Client: Which surface of the target does this nanobody cover? The target is a DUF3539 family protein from Cyanophyceae: MSETYLNHPTFGLLSRVCLVDEHRSLFTTLYAQRLFFLIIQSPSGLQFDPITRSDAKMMVENRMRAVKRQGYFDEHDTLQIIYKRTFS
The starting nanobody is: QVQLQESGGGLVQPGGSLRLSCTASESISDLVSNGWYRQISGKERELVARIGTFSGRTDYSDSVKGRFTITRDNTKNTVYLQMNSLKRGDTAVYYCNARVLIIFEVEDIWGQGTQVTVSS

The predicted pose of the binder on its target:
């Protein structure tokens, strides 16, 4: 999915953190970054699955390793900043 | 507001060398990468070299690979482009770039450019 921002009906504006896989992306609340959602894109629409901070941290770590292996160093360095800011 | 200041441009003969410098006006928080771009007259601005803040990886365009080297000195907030074996086709305005993460968006900061002219 290509969306950078999504509006959650309850929690307000969410920002995209990274891809998890072809159909799923990690989003977090734009301010404070305390809530995490797995956004699942399907033909029937978007599904917002709340996930734990621990799971979100692991998903970012996994994505950083994947993009480093693939040579996507700009994305890796971007995620390093987000990781430090969000989970440290 | 962070500003980038290039220096080191000028006139040089084919086969010569120049070293470009780019200094940020202050330390940049959330810096993703530094880069050098150039605009050859009548063409679009193109990437020359880039260096990642955390990965330390460098990328070069094919036209400069093996001849140009990008390095960074974090203590001076300065990025360098060493240009060796210069050719007439390297004549361009060279622009310093910093890519910065603002909240969740990557944005570019550009210098004003420095002219490099390779002529006999």
């Amino acid at each position: 999915m290509s969306e950078t921002y999504l509006n959650h009906p309850t929690f307000g504006l969410l920002s995209r953190v990274c891809l998890v896989d072809e159909h799923r992306s990690l989003f977090t609340t734009l301010y404070a970054q305390r809530l995490f959602f797995l956004i699942i894109q399907s033909p029937s629409g978007l599904q917002f699955d709340p996930i734990t901070r621990s799971d979100a941290k692991m998903m970012v770590e996994n994505r950083m390793r994947a993009v480093k292996r693939q040579g996507y160093f700009d994305e890796h360095d971007t995620l390093q900043i987000i990781y430090k800011r969000t989970f440290s | 507001q962070v500003q980038l200041q290039e220096s080191g441009g000028g006139l040089v003969q084919p086969g010569g060398s120049l070293r470009l410098s780019c200094t940020a006006s202050e330390s940049i928080s959330d810096l993703v990468s530094n880069g050098w771009y150039r605009q050859i007259s009548g063409k679009e601005r193109e990437l020359v070299a880039r260096i990642g803040t955390f990965s330390g990886r460098t990328d070069y365009s094919d036209s400069v690979k093996g001849r140009f080297t990008i390095t960074r000195d974090n203590t001076k907030n300065t990025v360098y482009l060493q240009m060796n074996s210069l050719k007439r086709g390297d004549t361009a305005v060279y622009y310093c770039n910093a890519r910065v993460l603002i909240i969740f968006e990557v944005e570019d900061i550009w210098g004003q450019g420095t002219q490099v002219t390779v002529s006999s």

Consultant: It covers a helical stretch around target D74 to R85, plus neighbouring strands and loops. Numbering is sequential along each chain, not an antibody scheme. All structures and binding outcomes here are computed, not measured.

Client: Taking the starting nanobody as the parent, is binding worse or better with G52R/F104Y?

Consultant: Far worse, as predicted. The parent's CDR2 G52 grazes target D77, and its CDR3 F104 rests against target S15, T28, L30, Q33 and I82. The mutant has no reliable pose, so contacts cannot explain the loss.

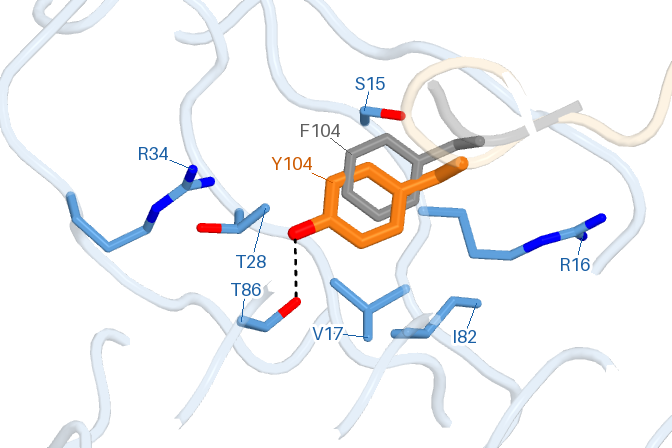
F104Y near target S15, T28 and I82, with the old side chain gray, the new one orange and target residues blue. Each close-up shows one of several predicted models, with close polar atoms joined by dashes; the text counts only contacts that most of the models share.

Client: Any binding penalty from G52R alone?

Consultant: Yes, a predicted penalty. Arginine lies against target F73 and forms salt bridges with D74 and D77, but binder T53, F54 and S55 each lose a contact with D77. Its bulk may displace the loop in this parent.

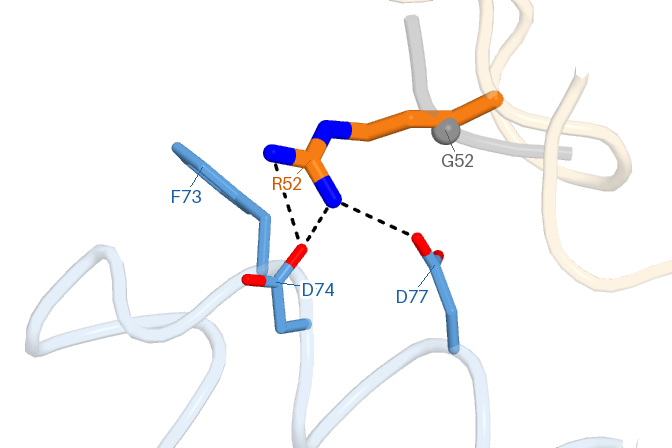
G52R beside target F73, D74 and D77.

Client: Is L31F/F104Y/E105Q/V106A an improvement?

Consultant: Yes, a predicted improvement, and it becomes the parent. Y104 keeps target T28 and I82, adds V17, and hydrogen-bonds to T86. Q105 trades a hydrogen bond with target Y5 for packing on T4. Binder positions 31 and 106 remain marginal contacts. No single change can take the credit.

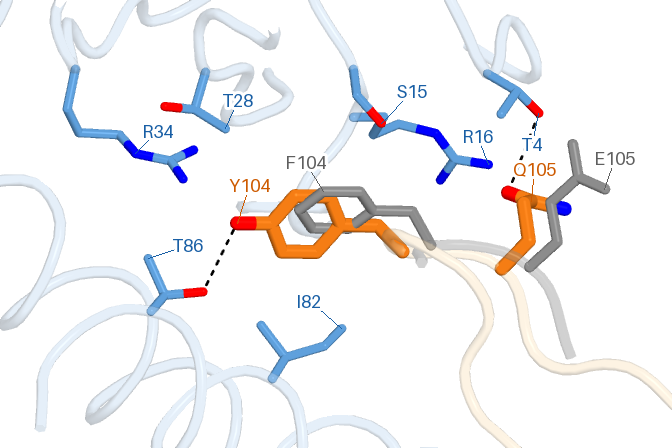
F104Y/E105Q near target T4, T28, I82 and T86.

Client: Does F31Q/S55Y bind worse or better?

Consultant: Far worse in the model. Binder position 31 still only brushes target I81. Serine 55 touches target F73 and hydrogen-bonds to D77, whereas tyrosine shifts to H76 and Q80. Losing that anchor may contribute.

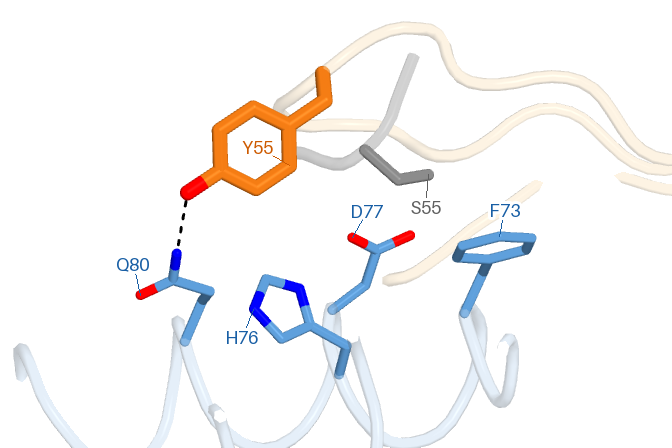
S55Y among target F73, H76, D77 and Q80.

Client: Does F31I carry a penalty?

Consultant: Yes, a large predicted one. Both side chains at this CDR1 position hardly reach target I81, though binder D30 loses its salt bridge to target K84. The contacts explain little; perhaps phenylalanine helps shape the loop.

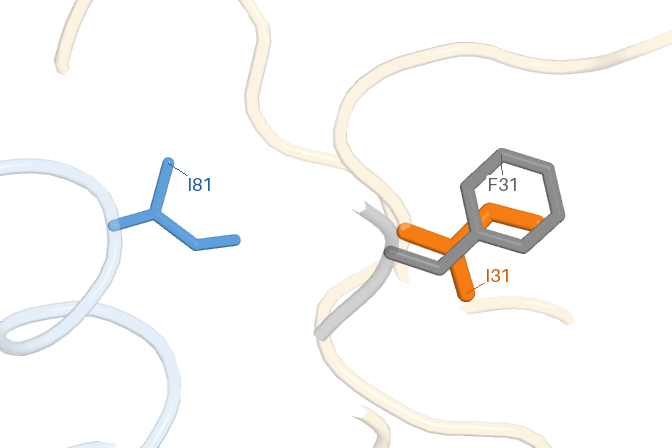
F31I beside target I81.

Client: Does R50G/T53P/S55V/A106I improve on the parent?

Consultant: No, it is predicted to be a long step backward, with no dependable pose. The changes remove R50's salt bridge to target D74 and the S55 hydroxyl that bonds to D77, and proline constrains CDR2. Any of these could matter.

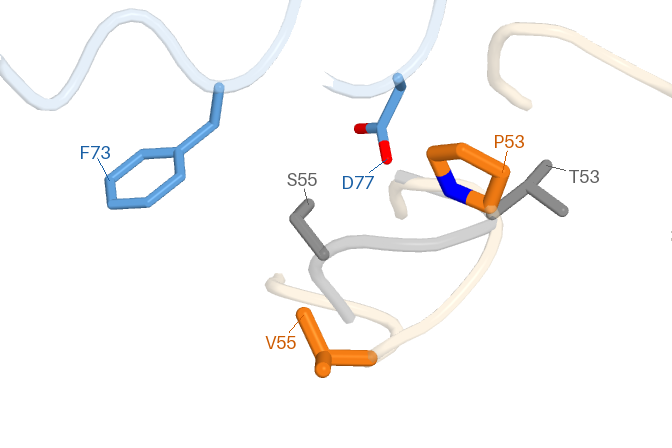
S55V and T53P laid onto the parent's pose, near target F73 and D77.

Client: Is binding worse or better with D30E/T53I/F54P/Q105T?

Consultant: Much worse, by prediction, and the pose is too uncertain to read. In the parent, D30 pairs with target K84, Q105 touches T4, and F54 covers D77, Q80 and I81. Proline lacks both that ring and a backbone NH, making it one suspect.

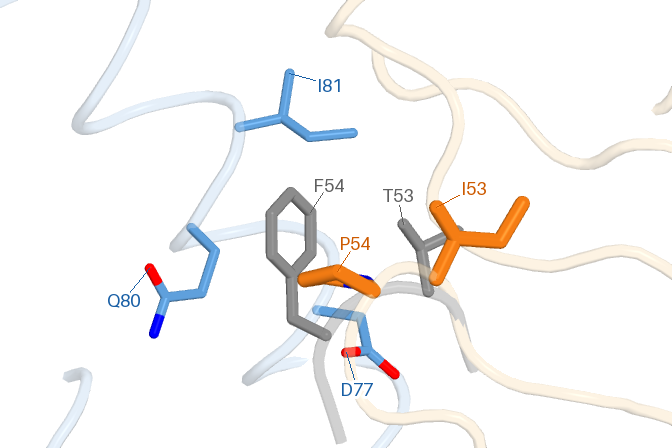
F54P and T53I laid onto the parent's pose, near target D77, Q80 and I81.

Client: Any cost to S55Q?

Consultant: Yes, a computed cost. Glutamine leaves target F73 and D77 to hydrogen-bond with H76, and binder F54 loses D77 too. It seems too long to stand in for serine.

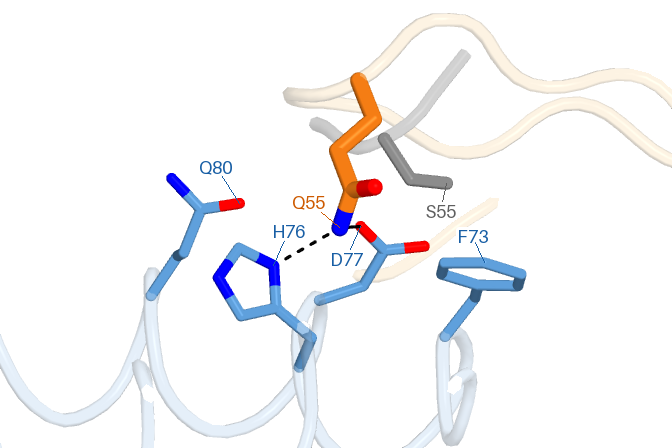
S55Q among target F73, H76, D77 and Q80.

Client: Is S55H an improvement?

Consultant: No, a predicted step backward. Histidine keeps target F73 and the backbone hydrogen bond to D77, but its side chain bonds to D74 instead of D77. Serine's short reach to D77 seems hard to replace.

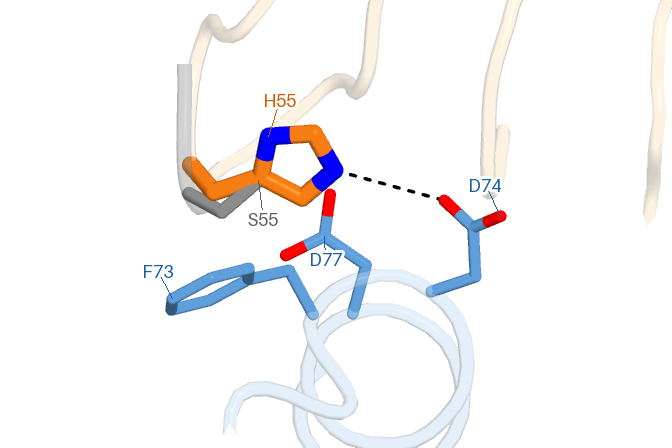
S55H beside target F73, D74 and D77.

Client: Worse or better with L101V?

Consultant: Better, as modelled, so this mutant is the new parent. Leucine in CDR3 lies against target I81, I82 and R85; valine sits on T78 and I81, keeping the backbone hydrogen bond to R85. Binder R99 regains a salt bridge to target D74, though Y104 loses its bond to T86. The shorter side chain may seat the loop better on the helix.

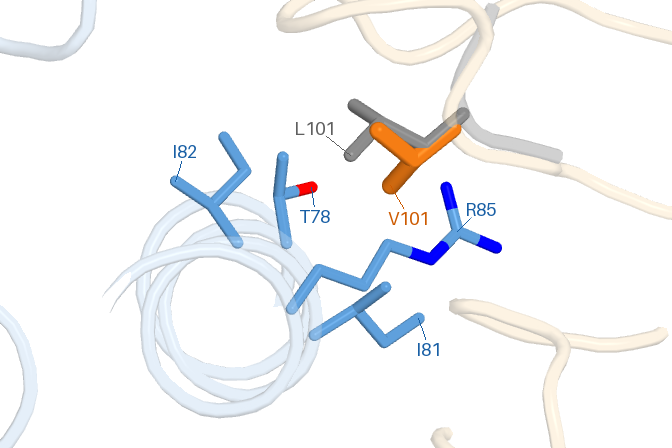
L101V against target T78, I81, I82 and R85.

Client: Is there a penalty for F54S/R99L?

Consultant: Yes, one is predicted. Serine replaces the ring's packing on target D77, Q80 and I81 with a hydrogen bond to Q80. Leucine cannot keep arginine's salt bridge and scarcely reaches target D74. Either loss could be responsible.

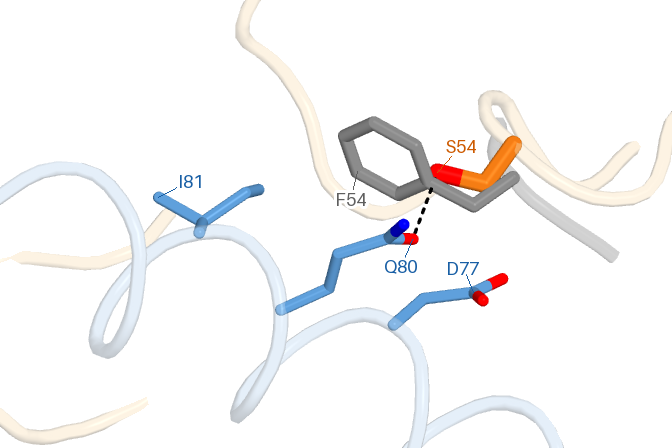
F54S beside target D77, Q80 and I81.

Client: Does R99S/V101Y beat the parent?

Consultant: No, it is predicted to fall far behind. Serine gives up the salt bridge to target D74 and has no stable contact. Tyrosine keeps target T78 and the backbone bond to R85, but swaps I81 for I82, which binder Y104 loses. Lost charge pairing and crowding are both plausible.

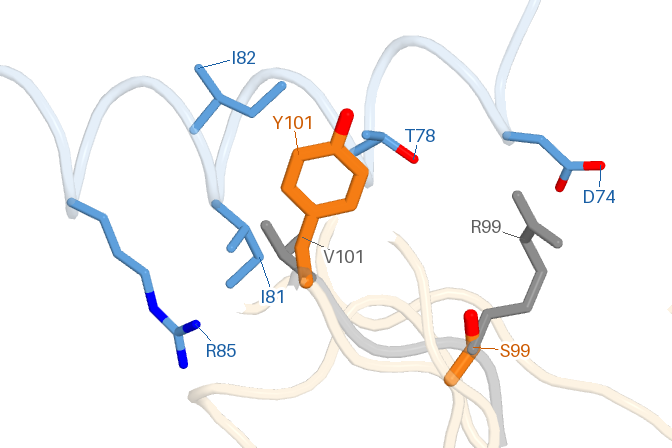
R99S/V101Y along target D74, T78, I81, I82 and R85.

Client: Is binding worse or better with G52R/I103L?

Consultant: Better in the prediction, and it becomes the parent. Isoleucine 103 only skims target S15 and L30, while leucine settles on L30, and binder V101 gains I82. R52 now just brushes target F73, D74 and D77. Closer hydrophobic contact may explain the gain, but neither change is isolated in this parent.

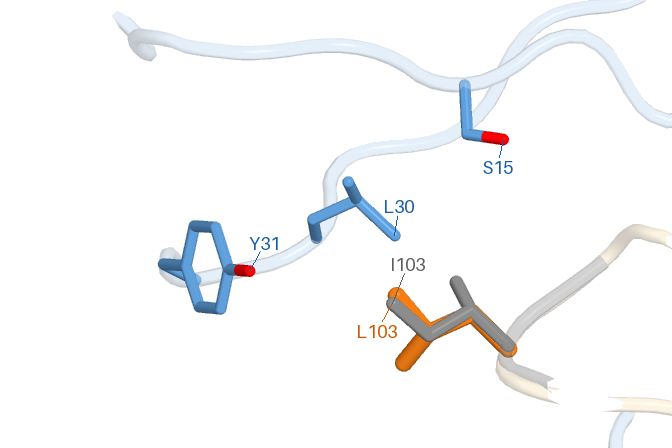
I103L near target S15, L30 and Y31.

Client: Any penalty from D30N/Y104F?

Consultant: None predicted, and no bonus either, so the parent stays. Binder position 30 is peripheral with either residue. Phenylalanine keeps tyrosine's packing on target S15, V17, T28, L30 and I82, and adds R34.

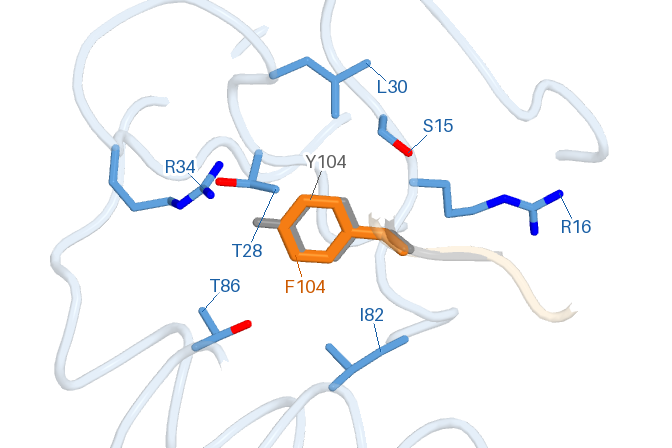
Y104F among target S15, T28, L30, R34 and I82.

Client: Is Y104F alone an improvement?

Consultant: No, it is predicted to be on par, and tyrosine stays. The ring makes the same contacts as in the double mutant, suggesting that the hydroxyl is dispensable in this parent.

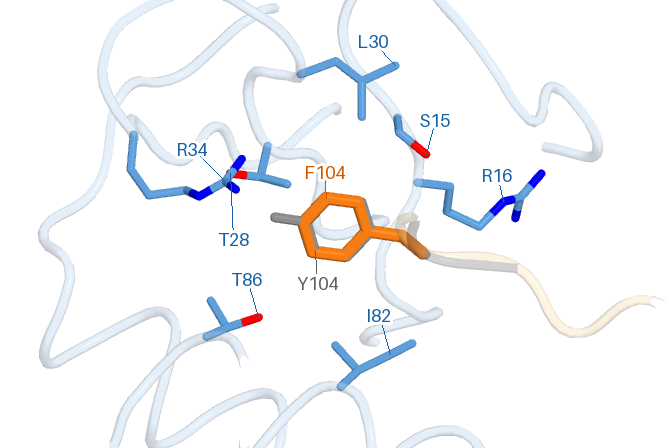
Y104F alone, near target S15, T28, L30, R34 and I82.

Client: Worse or better with F54T/L103G/Y104I/Q105L?

Consultant: Far worse, by prediction. Threonine keeps only target Q80, and glycine gives up L30. Isoleucine leaves target S15, V17, T28 and L30, touching T4, R16 and I82. Leucine cannot make glutamine's hydrogen bond to the target R16 backbone. Binder R99 also loses target D74, so the blame cannot be apportioned.

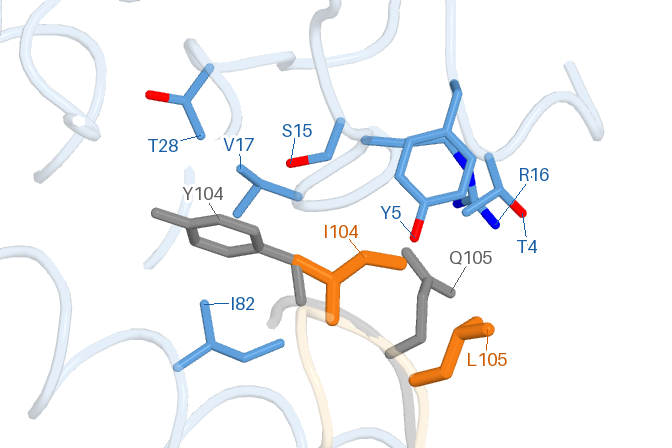
Y104I/Q105L near target T4, S15, R16, T28 and I82.

Client: Which design comes out best overall?

Consultant: The one carrying L31F/G52R/L101V/I103L/F104Y/E105Q/V106A. It has a confidently modelled interface and is predicted to bind far better than the start: QVQLQESGGGLVQPGGSLRLSCTASESISDFVSNGWYRQISGKERELVARIRTFSGRTDYSDSVKGRFTITRDNTKNTVYLQMNSLKRGDTAVYYCNARVVILYQAEDIWGQGTQVTVSS

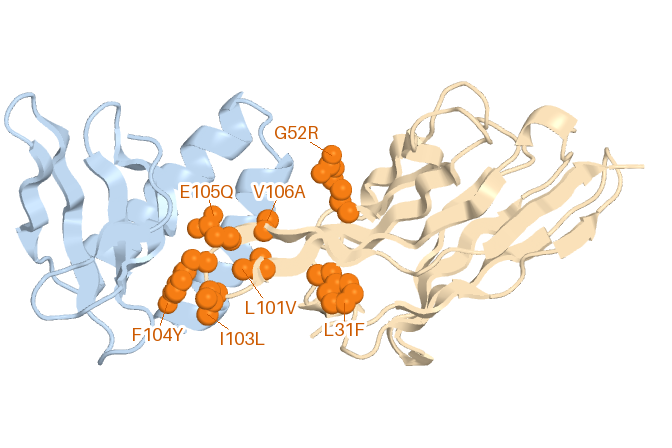
The final complex, with the target pale blue, the binder pale orange and side chains that differ from the start as orange spheres.

Client: So what does this target want from a binder?

Consultant: Along the helix, the predictions favor an aromatic ring at binder 54 over target D77, Q80 and I81, and arginine at 99 paired with D74, though neither is changed alone. They favor compact valine at 101 on target T78, I81 and I82, with its backbone bonded to R85. Binder V32 and A106 add packing on T78.

Beside the helix, they favor leucine at 103 on target L30, tyrosine or phenylalanine at 104 between the strands and I82, and glutamine at 105 reaching T4 and the R16 backbone.

They argue against larger side chains at 55 and against replacing F31, although neither position is a main contact in the final model. Both mutants with proline in CDR2 lose a reliable pose, albeit with other changes present. Arginine at 52 depends on context, and extra salt bridges alone do not ensure better predicted binding.